Mutating a minibinder against 4-diphosphocytidyl-2C-methyl-D-erythritol synthase

The target was 4-diphosphocytidyl-2C-methyl-D-erythritol synthase from Bacteroidota.

Target sequence: MKNIQNGIILLAAGSSQRIGRPKQLLSYRGSTLVRRSVQIAEATNPAALVVVLGAAADLVKDEIRGQKINLVYNPDFKNGIASSIRCGVDYLLKHYAAIENIIIMVCDQPYVSKKHINRLMEEQRKTDAKIVASSYADQLGVPALFNKTLFKELTLLTGDIGAKKLIQKHRAEAIAIPLSYGEIDVDTEEAYTRLIASTIEKKQLKQRKNDS

Starting binder: MISIEVTESELDKIEKVLSELGEEQKVPGLYFFAKYNPESGTYTFSLVFRSRELSREELEKLAEALLEGLEENFDRESEVYQYLKEELEELKR

The two are predicted to dock like this:
């Protein structure tokens, strides 16, 4: 199999305006959202992992550790998610010149898995696609893989829509990988409460089965 | 890109200045990172200005604002401050 070098950018710079506390630090299944996302990314063995910090950066930094983690701080995080993508891409291209693909992940999608990220990488290897995106709720979005032919366009992204803008521009060429529950993100206290309630129900059901 | 070795205390001060600058104004194309060096117990701090996102005039204004923040948080005799001042003045030209 060809050894293709993939970089991962985990976006963790966003303000938590609708939830009232740093959503990167919310607990989920025994860890924080950001730590879980780092662990998932690390488990896919990328050539490089960059975590872009902004809001609550000191607290988020304290939550994450790893030998292959590169921390990048975007003090312009309020200018929209595209500014954080640009910082991460610039860092990767300066320090990891052999990267052939970039995967963009966010930390507020709790149902993203190692298996799903590996499917994005595998599909690109098989097809040589320019974009391999996740599909959910009749849309294409992140996590998404972008081939090096699109790196310049990633550096030109603007605004709050982020990578979705580039996926839409190249929709006819994008390959879609279904992501069950990918539309679920942790944007509000209500969304987080529902996520935690769902987790408690699954744990209680598992305990009853183990006791039987 | 401007890079310098700093202590944890010096890094905390620089990060505070940069965070406050980002709170007070837009700082397009500015980002930074730091790498811990366990052999020395210090960090290599790196500051990046992406020229594609900044006009010359914007770069000069950001460098001046950053210098003002550094002056408020470092002794003027600090080697870190003097180095950063020289590098930022070079960017302004």
């Amino acid at each position: 199999m060809k050894n293709i070098q993939n970089g991962i950018i985990l976006l963790a710079a966003g303000s938590s305006q609708r939830i009232g506390r740093p959503k990167q630090l919310l607990s989920y299944r025994g860890s924080t959202l950001v730590r879980r996302s780092v662990q998932i990314a690390e488990a896919t063995n990328p050539a490089a992992l960059v975590v872009v910090l902004g809001a609550a950066a000191d607290l988020v930094k304290d939550e994450i550790r790893g030998q292959k983690i590169n921390l990048v701080y975007n003090p312009d995080f309020k200018n929209g998610i595209a500014s954080s993508i640009r910082c991460g891409v610039d860092y990767l291209l300066k320090h990891y010149a052999a990267i052939e693909n970039i995967i963009i992940m966010v930390c507020d999608q709790p149902y993203v898995s190692k298996k799903h990220i590996n499917r994005l990488m595998e599909e690109q290897r098989k097809t040589d696609a320019k974009i391999v995106a996740s599909s959910y709720a009749d849309q294409l979005g992140v996590p998404a893989l972008f081939n090096k032919t699109l790196f310049k366009e990633l550096t030109l992204l603007t605004g709050d829509i982020g990578a979705k803008k580039l996926i839409q521009k190249h929709r006819a060429e994008a390959i879609a990988i279904p992501l069950s529950y990918g539309e679920i993100d942790v944007d509000t206290e209500e969304a987080y409460t529902r996520l935690i309630a769902s987790t408690i129900e699954k744990k209680q059901l598992k305990q009853r089965k183990n006791d039987s | 890109m401007i890079s310098i070795e700093v202590t944890e205390s010096e890094l905390d001060k620089i990060e505070k200045v940069l965070s406050e600058l980002g709170e007070e104004q837009k700082v397009p194309g500015l980002y930074f990172f730091a790498k811990y060096n366990p052999e020395s117990g210090t960090y290599t701090f790196s500051l990046v200005f992406r020229s594609r996102e900044l006009s010359r005039e914007e770069l000069e204004k950001l460098a001046e604002a950053l210098l003002e923040g550094l002056e408020e948080n470092f002794d003027r005799e600090s080697e870190v401050y003097q180095y950063l001042k020289e590098e930022l003045e070079e960017l302004k030209r």

All structures were predicted, and each outcome came from comparing computed interfaces, not from measurement.

The E15F+R52Y candidate was set against the starting design, and its predicted binding was superior. On the binder's first helix, Glu15 had formed a salt bridge with target Lys61 but lay near the like charge of Asp58. Phe15 instead rested against target Leu53, Lys61, Leu71 and Tyr73, a largely nonpolar patch suited to a ring. In a binder loop, Tyr52 made no steady contact but ended Arg52's proximity to target Lys152. The pose also shifted, so neither mutation could take sole credit. The candidate became the incumbent.

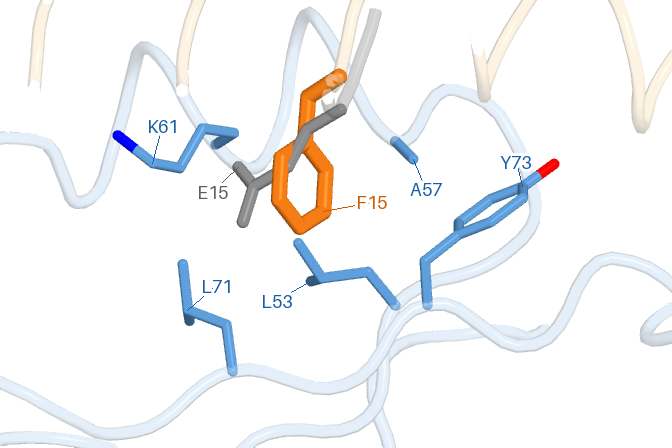
E15F near target Leu53, Lys61, Leu71 and Tyr73, with the old binder laid onto the new pose, the old side chain gray, the new orange and target residues blue. These views use one predicted model apiece and draw its polar contacts as dashes; the discussion ignores those that don't recur across predictions.

S19K+A34L was a large loss for predicted binding. Ser19, on the first helix, had hydrogen-bonded to target Asp58 and the backbone of Ala57, while Ala34, on the second strand, had paired backbones with target Leu71. The candidate could not be placed reliably, and either larger side chain may have crowded the interface.

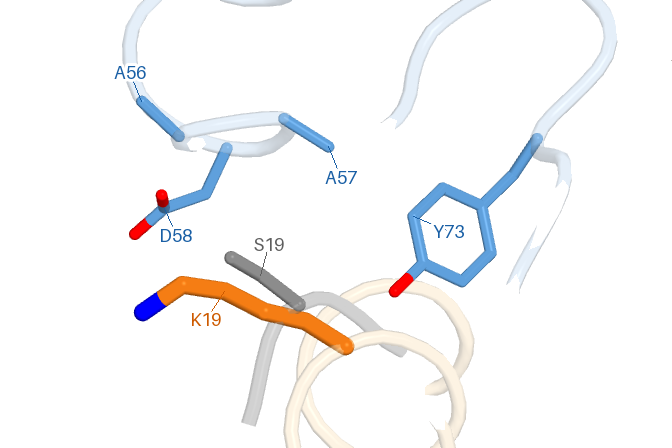
S19K beside target Ala56, Ala57, Asp58 and Tyr73.

K35N weakened modelled binding. Lys35, on the second strand, had lain against target His95, whereas the shorter asparagine touched and hydrogen-bonded to Tyr91. That bond apparently did not compensate for the lost reach, or for binder Phe15 and Leu18 losing contact with target Tyr73.

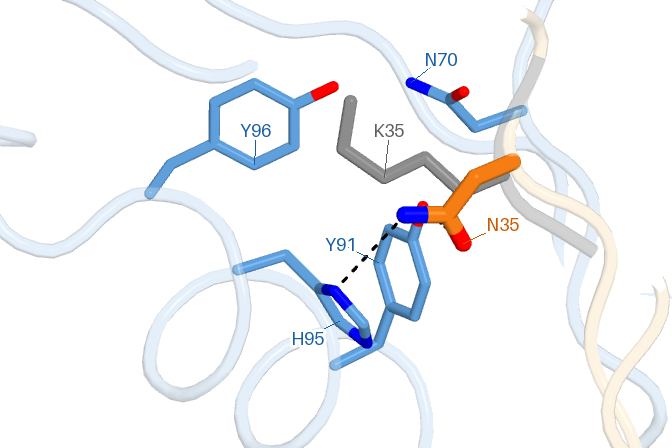
K35N among target Asn70, Tyr91, His95 and Tyr96.

For Y31K+K35F, predicted affinity went sharply down. On the second strand, Tyr31 had covered target Cys87 and Asp90 and hydrogen-bonded to the latter, while Lys35 had touched His95. Although a lysine might in principle pair with Asp90, no credible complex emerged, and the two mutations' effects could not be separated.

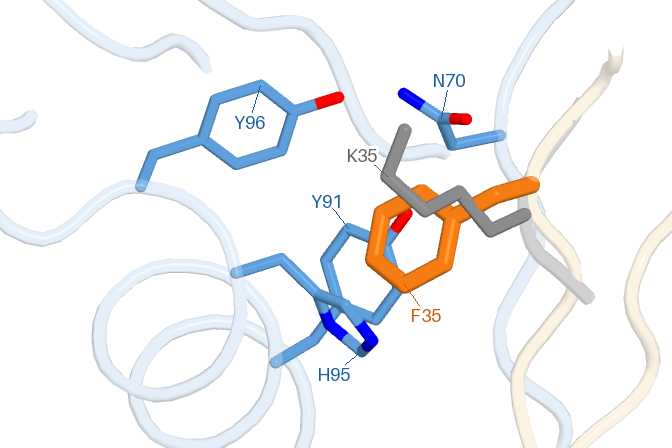
K35F near target Asn70, Tyr91, His95 and Tyr96, with the variant laid onto the earlier design's pose.

With S19E, the binder was expected to grip the target far worse. Serine's hydrogen bonds to target Ala57 and Asp58 gave way to an uncertain pose. Glutamate would bring a negative charge toward Asp58, but the lysine-bearing candidate had also fared badly, suggesting that size and hydrogen-bond geometry mattered beyond charge.

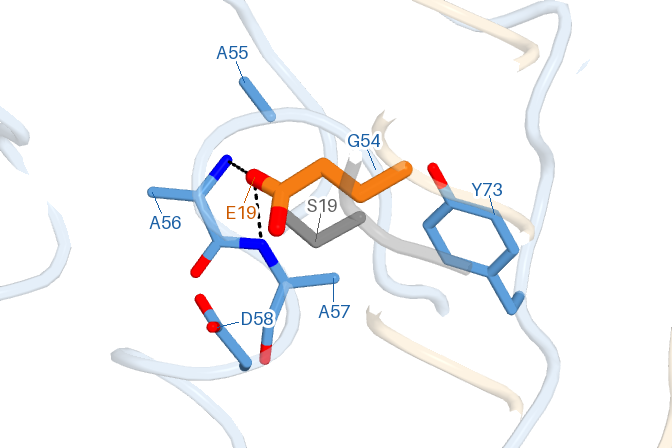
S19E beside target Ala56, Ala57, Asp58 and Tyr73.

Against the incumbent, D12W+S19T was far inferior in predicted binding. Asp12, on the first helix, had formed salt bridges with target Lys61 and Arg65. Tryptophan exchanged them for contact with Leu53, Lys61, Ile64 and Leu71, while Thr19 hydrogen-bonded to Tyr73 instead of Ala57 and Asp58. Added nonpolar contact seemed a poor trade for these polar anchors, though neither mutation was isolated.

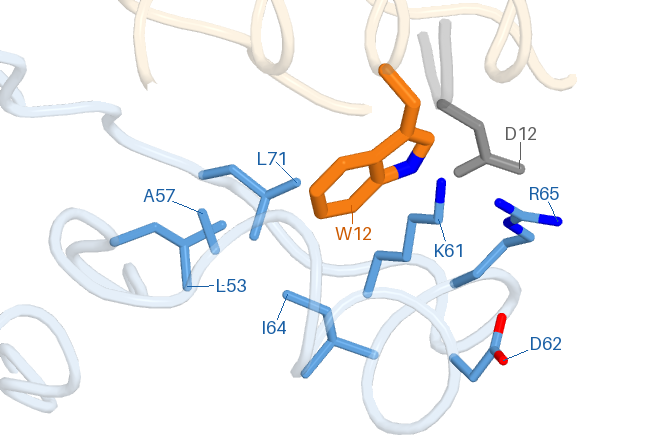
D12W among target Leu53, Lys61, Ile64, Arg65 and Leu71.

Y31F counted as a loss for computed binding. Without the hydroxyl, the binder's ring lost its hydrogen bond and contact with target Asp90, and sat against Val72 and Cys87. The partly polar surroundings probably suited a ring able to form a hydrogen bond.

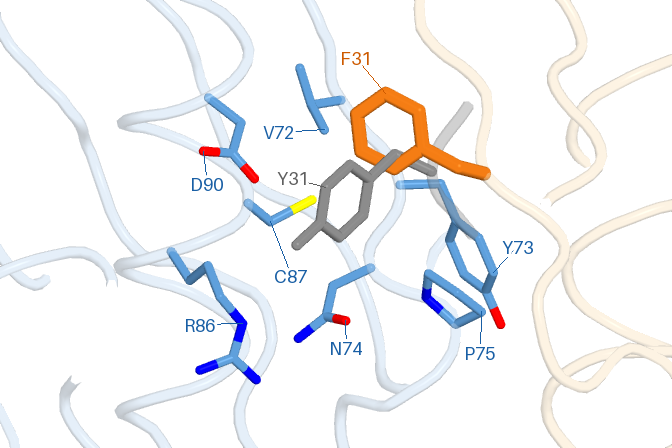
Y31F near target Val72, Cys87 and Asp90.

L30V strengthened predicted binding and was carried into the incumbent. Both leucine and valine, on the second strand, only grazed target Pro75, so direct contact did not explain the gain. Valine favors strands and may have adjusted the neighboring loop: binder Gly29 gained a backbone hydrogen bond to target Asp76, and binder Glu23 and Gln25 reached Phe77 and Lys78, respectively. Binder Tyr31 lost its bond to Asp90, so that particular pairing appeared dispensable.

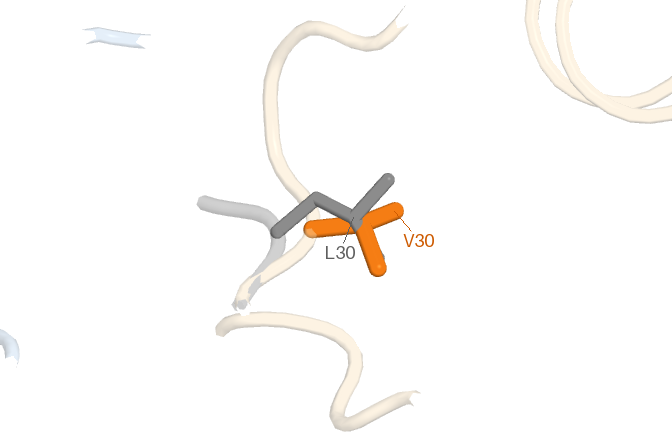
L30V, with no target residue close enough to be drawn.

For V48F+V80A, modelled affinity fell steeply. On the third strand, Phe48 lay against target Lys94, which valine had only brushed. Position 80, on the third helix, made no steady target contact in either form. Binder Ser9 lost its hydrogen bond to target Arg65, and Ser19 its bond to the Asp58 backbone. Alanine may have loosened the binder's fold, but the contacts left the cause open.

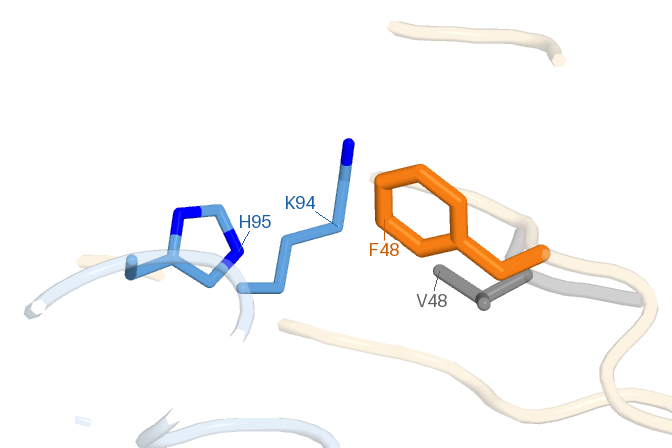
V48F beside target Lys94 and His95.

With P28Q+V48F, the binder was predicted to grip better, and both mutations joined the incumbent. Loop position 28 remained at the fringe of target Asp76, while Phe48 now reached both Asp90 and Lys94. Binder Tyr31 gained contact with target Asn74 and Arg86 and a hydrogen bond to the Ser83 backbone. Removing proline may have let the strand settle differently. Since V48F had appeared in both a loss and a gain, its own contribution remained uncertain.

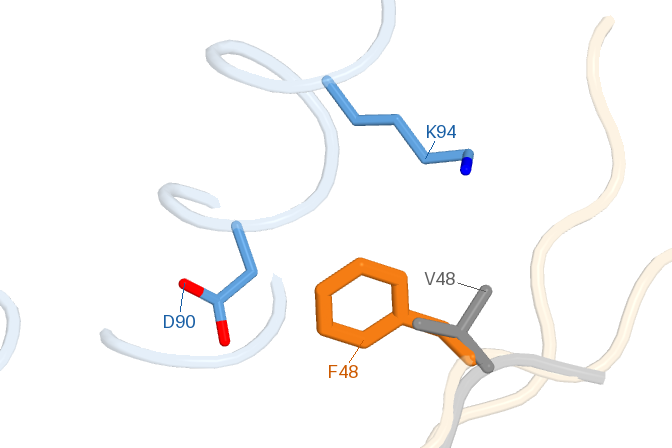
V48F beside target Asp90 and Lys94.

The L18R candidate proved far inferior to the incumbent in modelled binding. Leu18, on the first helix, had rested against target Tyr73 and hydrogen-bonded to it through its own backbone. With arginine there was no dependable pose, plausibly because a long, charged side chain could not fit this nonpolar contact.

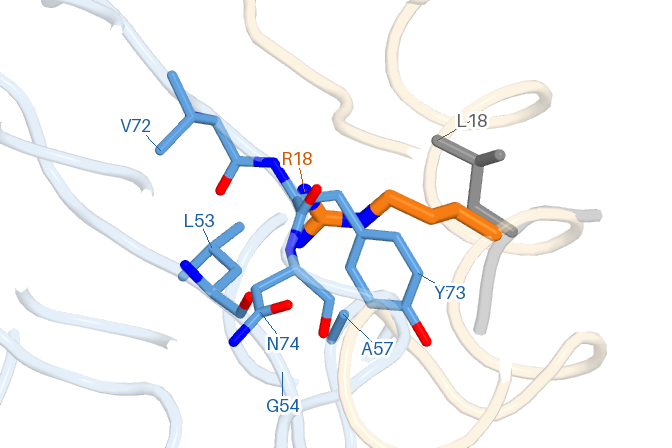
L18R near target Leu53, Ala57 and Tyr73, with the variant laid onto the earlier design's pose.

K16R made essentially no difference to predicted binding, and the incumbent stood. Both side chains kept a positive charge on the first helix and scarcely met target Asp58, as might be expected of a peripheral position.

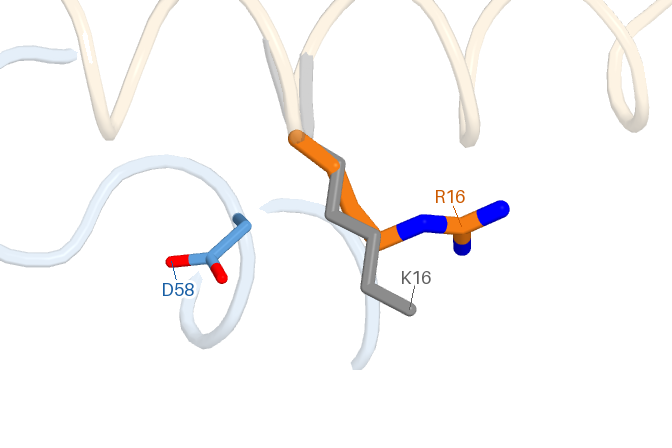
K16R near target Asp58.

L11F+R50T greatly weakened computed binding. On the first helix, Phe11 added target Leu71 to leucine's contact with Lys61, but binder Glu8 traded its salt bridge with Lys61 and hydrogen bond to Gly66 for salt bridges with Arg65 and Lys68. In a binder loop, Thr50 gave up Arg50's contact with target Arg86, along with their like-charge pairing. The ring may have displaced the helix, or the arginine contact may have been useful despite the charges.

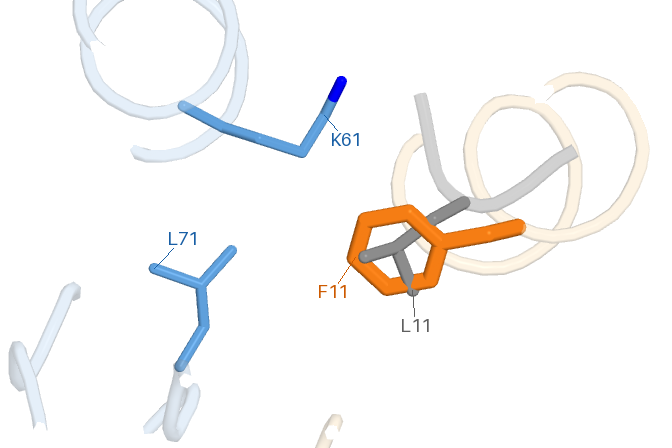
L11F beside target Lys61 and Leu71.

Predicted affinity went down for E8D+F33V. On the first helix, Asp8 formed salt bridges with target Lys61 and Arg65 but lacked Glu8's hydrogen bond to the Gly66 backbone. On the second strand, Phe33 had spanned target Val72, Asp90, Tyr91, Lys94 and His95, whereas valine reached only Tyr91. Both shortened side chains thus gave something up.

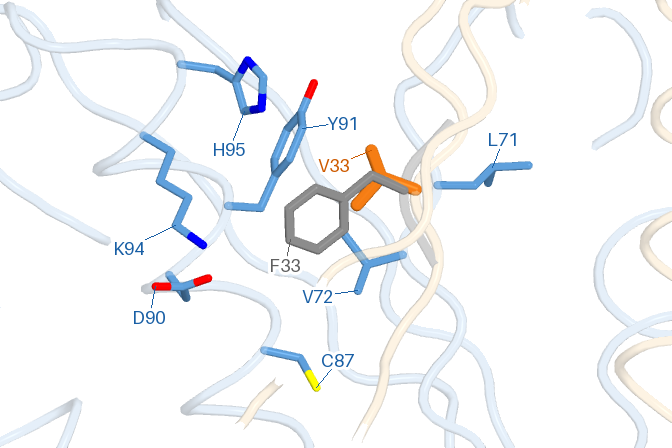
F33V among target Val72, Asp90, Tyr91, Lys94 and His95.

With F33V+R93Q, the modelled grip was worse. Val33 again retained only target Tyr91, and the binder's terminal residue 93 made no steady contact before or after. Although F33V was not tested alone, its recurrence pointed to the missing ring, which had probably filled this broad site.

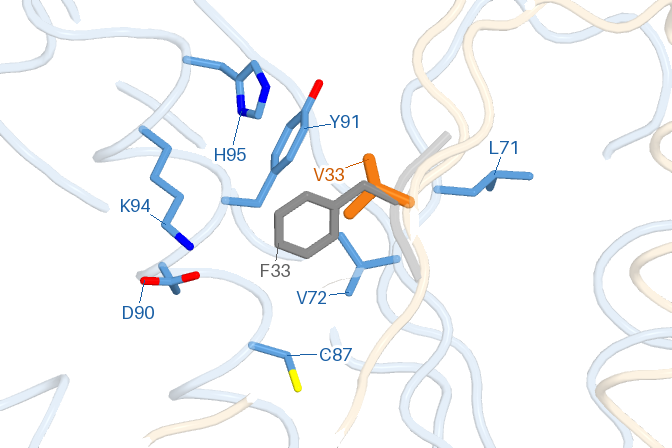
F33V facing target Val72, Asp90, Tyr91, Lys94 and His95.

Compared with the incumbent, V27M was far inferior in predicted binding. Loop residue Val27 had touched target Pro75 and shared a backbone hydrogen bond with Asp76. Methionine kept the former contact but lost the bond, suggesting that the compact, branched valine helped hold the loop in position.

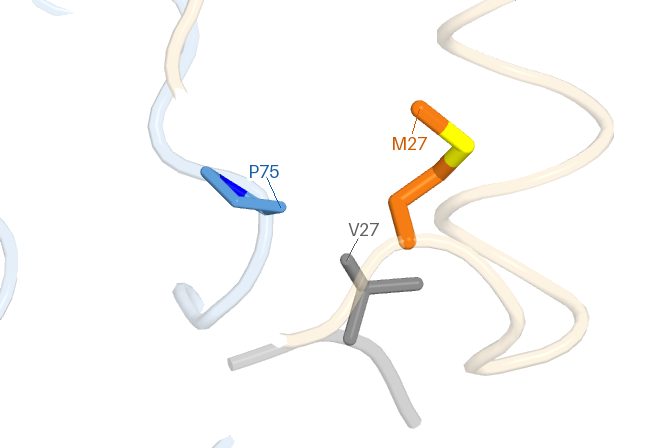
V27M beside target Pro75.

K35W was a large loss for expected binding. Binder Lys35 had by then lain along target Tyr91, His95 and Tyr96. Tryptophan missed Tyr96, and binder Tyr31 lost its hydrogen bond to Ser83. Together with the asparagine and phenylalanine candidates, this suggested that a long, flexible side chain fitted among these rings better than a short or rigid one.

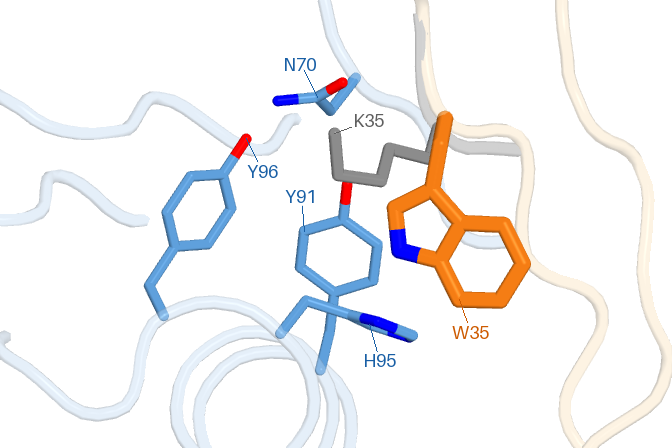
K35W among target Asn70, Tyr91, His95 and Tyr96.

The best design carried E15F+P28Q+L30V+V48F+R52Y. It had a confidently modelled interface and far better predicted binding than the start.

Final binder: MISIEVTESELDKIFKVLSELGEEQKVQGVYFFAKYNPESGTYTFSLFFRSYELSREELEKLAEALLEGLEENFDRESEVYQYLKEELEELKR

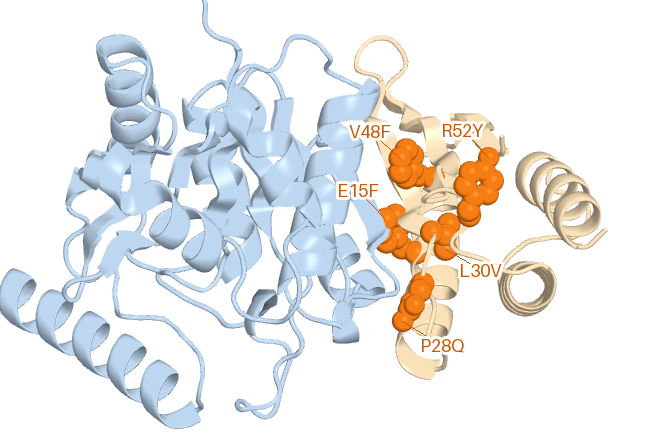
The whole final complex, with the target pale blue, the binder pale orange and side chains that differ from the start as orange spheres.

For this target, the predictions favor a binder that pairs a strand with target Leu71 and Tyr73, through the backbones of binder Ala34 and Phe32, and lays a helix alongside. On that helix they favor acidic Glu8 and Asp12 facing target Lys61 and Arg65, nonpolar Phe15 and Leu18 against the patch around Tyr73, and a small serine at 19 for Ala57 and Asp58. On the loop and strand they favor valine at 27 and 30, a hydroxyl-bearing ring at 31, phenylalanine at 33 and flexible lysine at 35. Support for Phe15, Gln28, Phe48, Tyr52 and the acidic pair comes only from combined mutations. The predictions argue against enlarging Ser19, placing arginine at 18, lengthening Val27, shrinking Phe33, or replacing Lys35 with a short or aromatic side chain.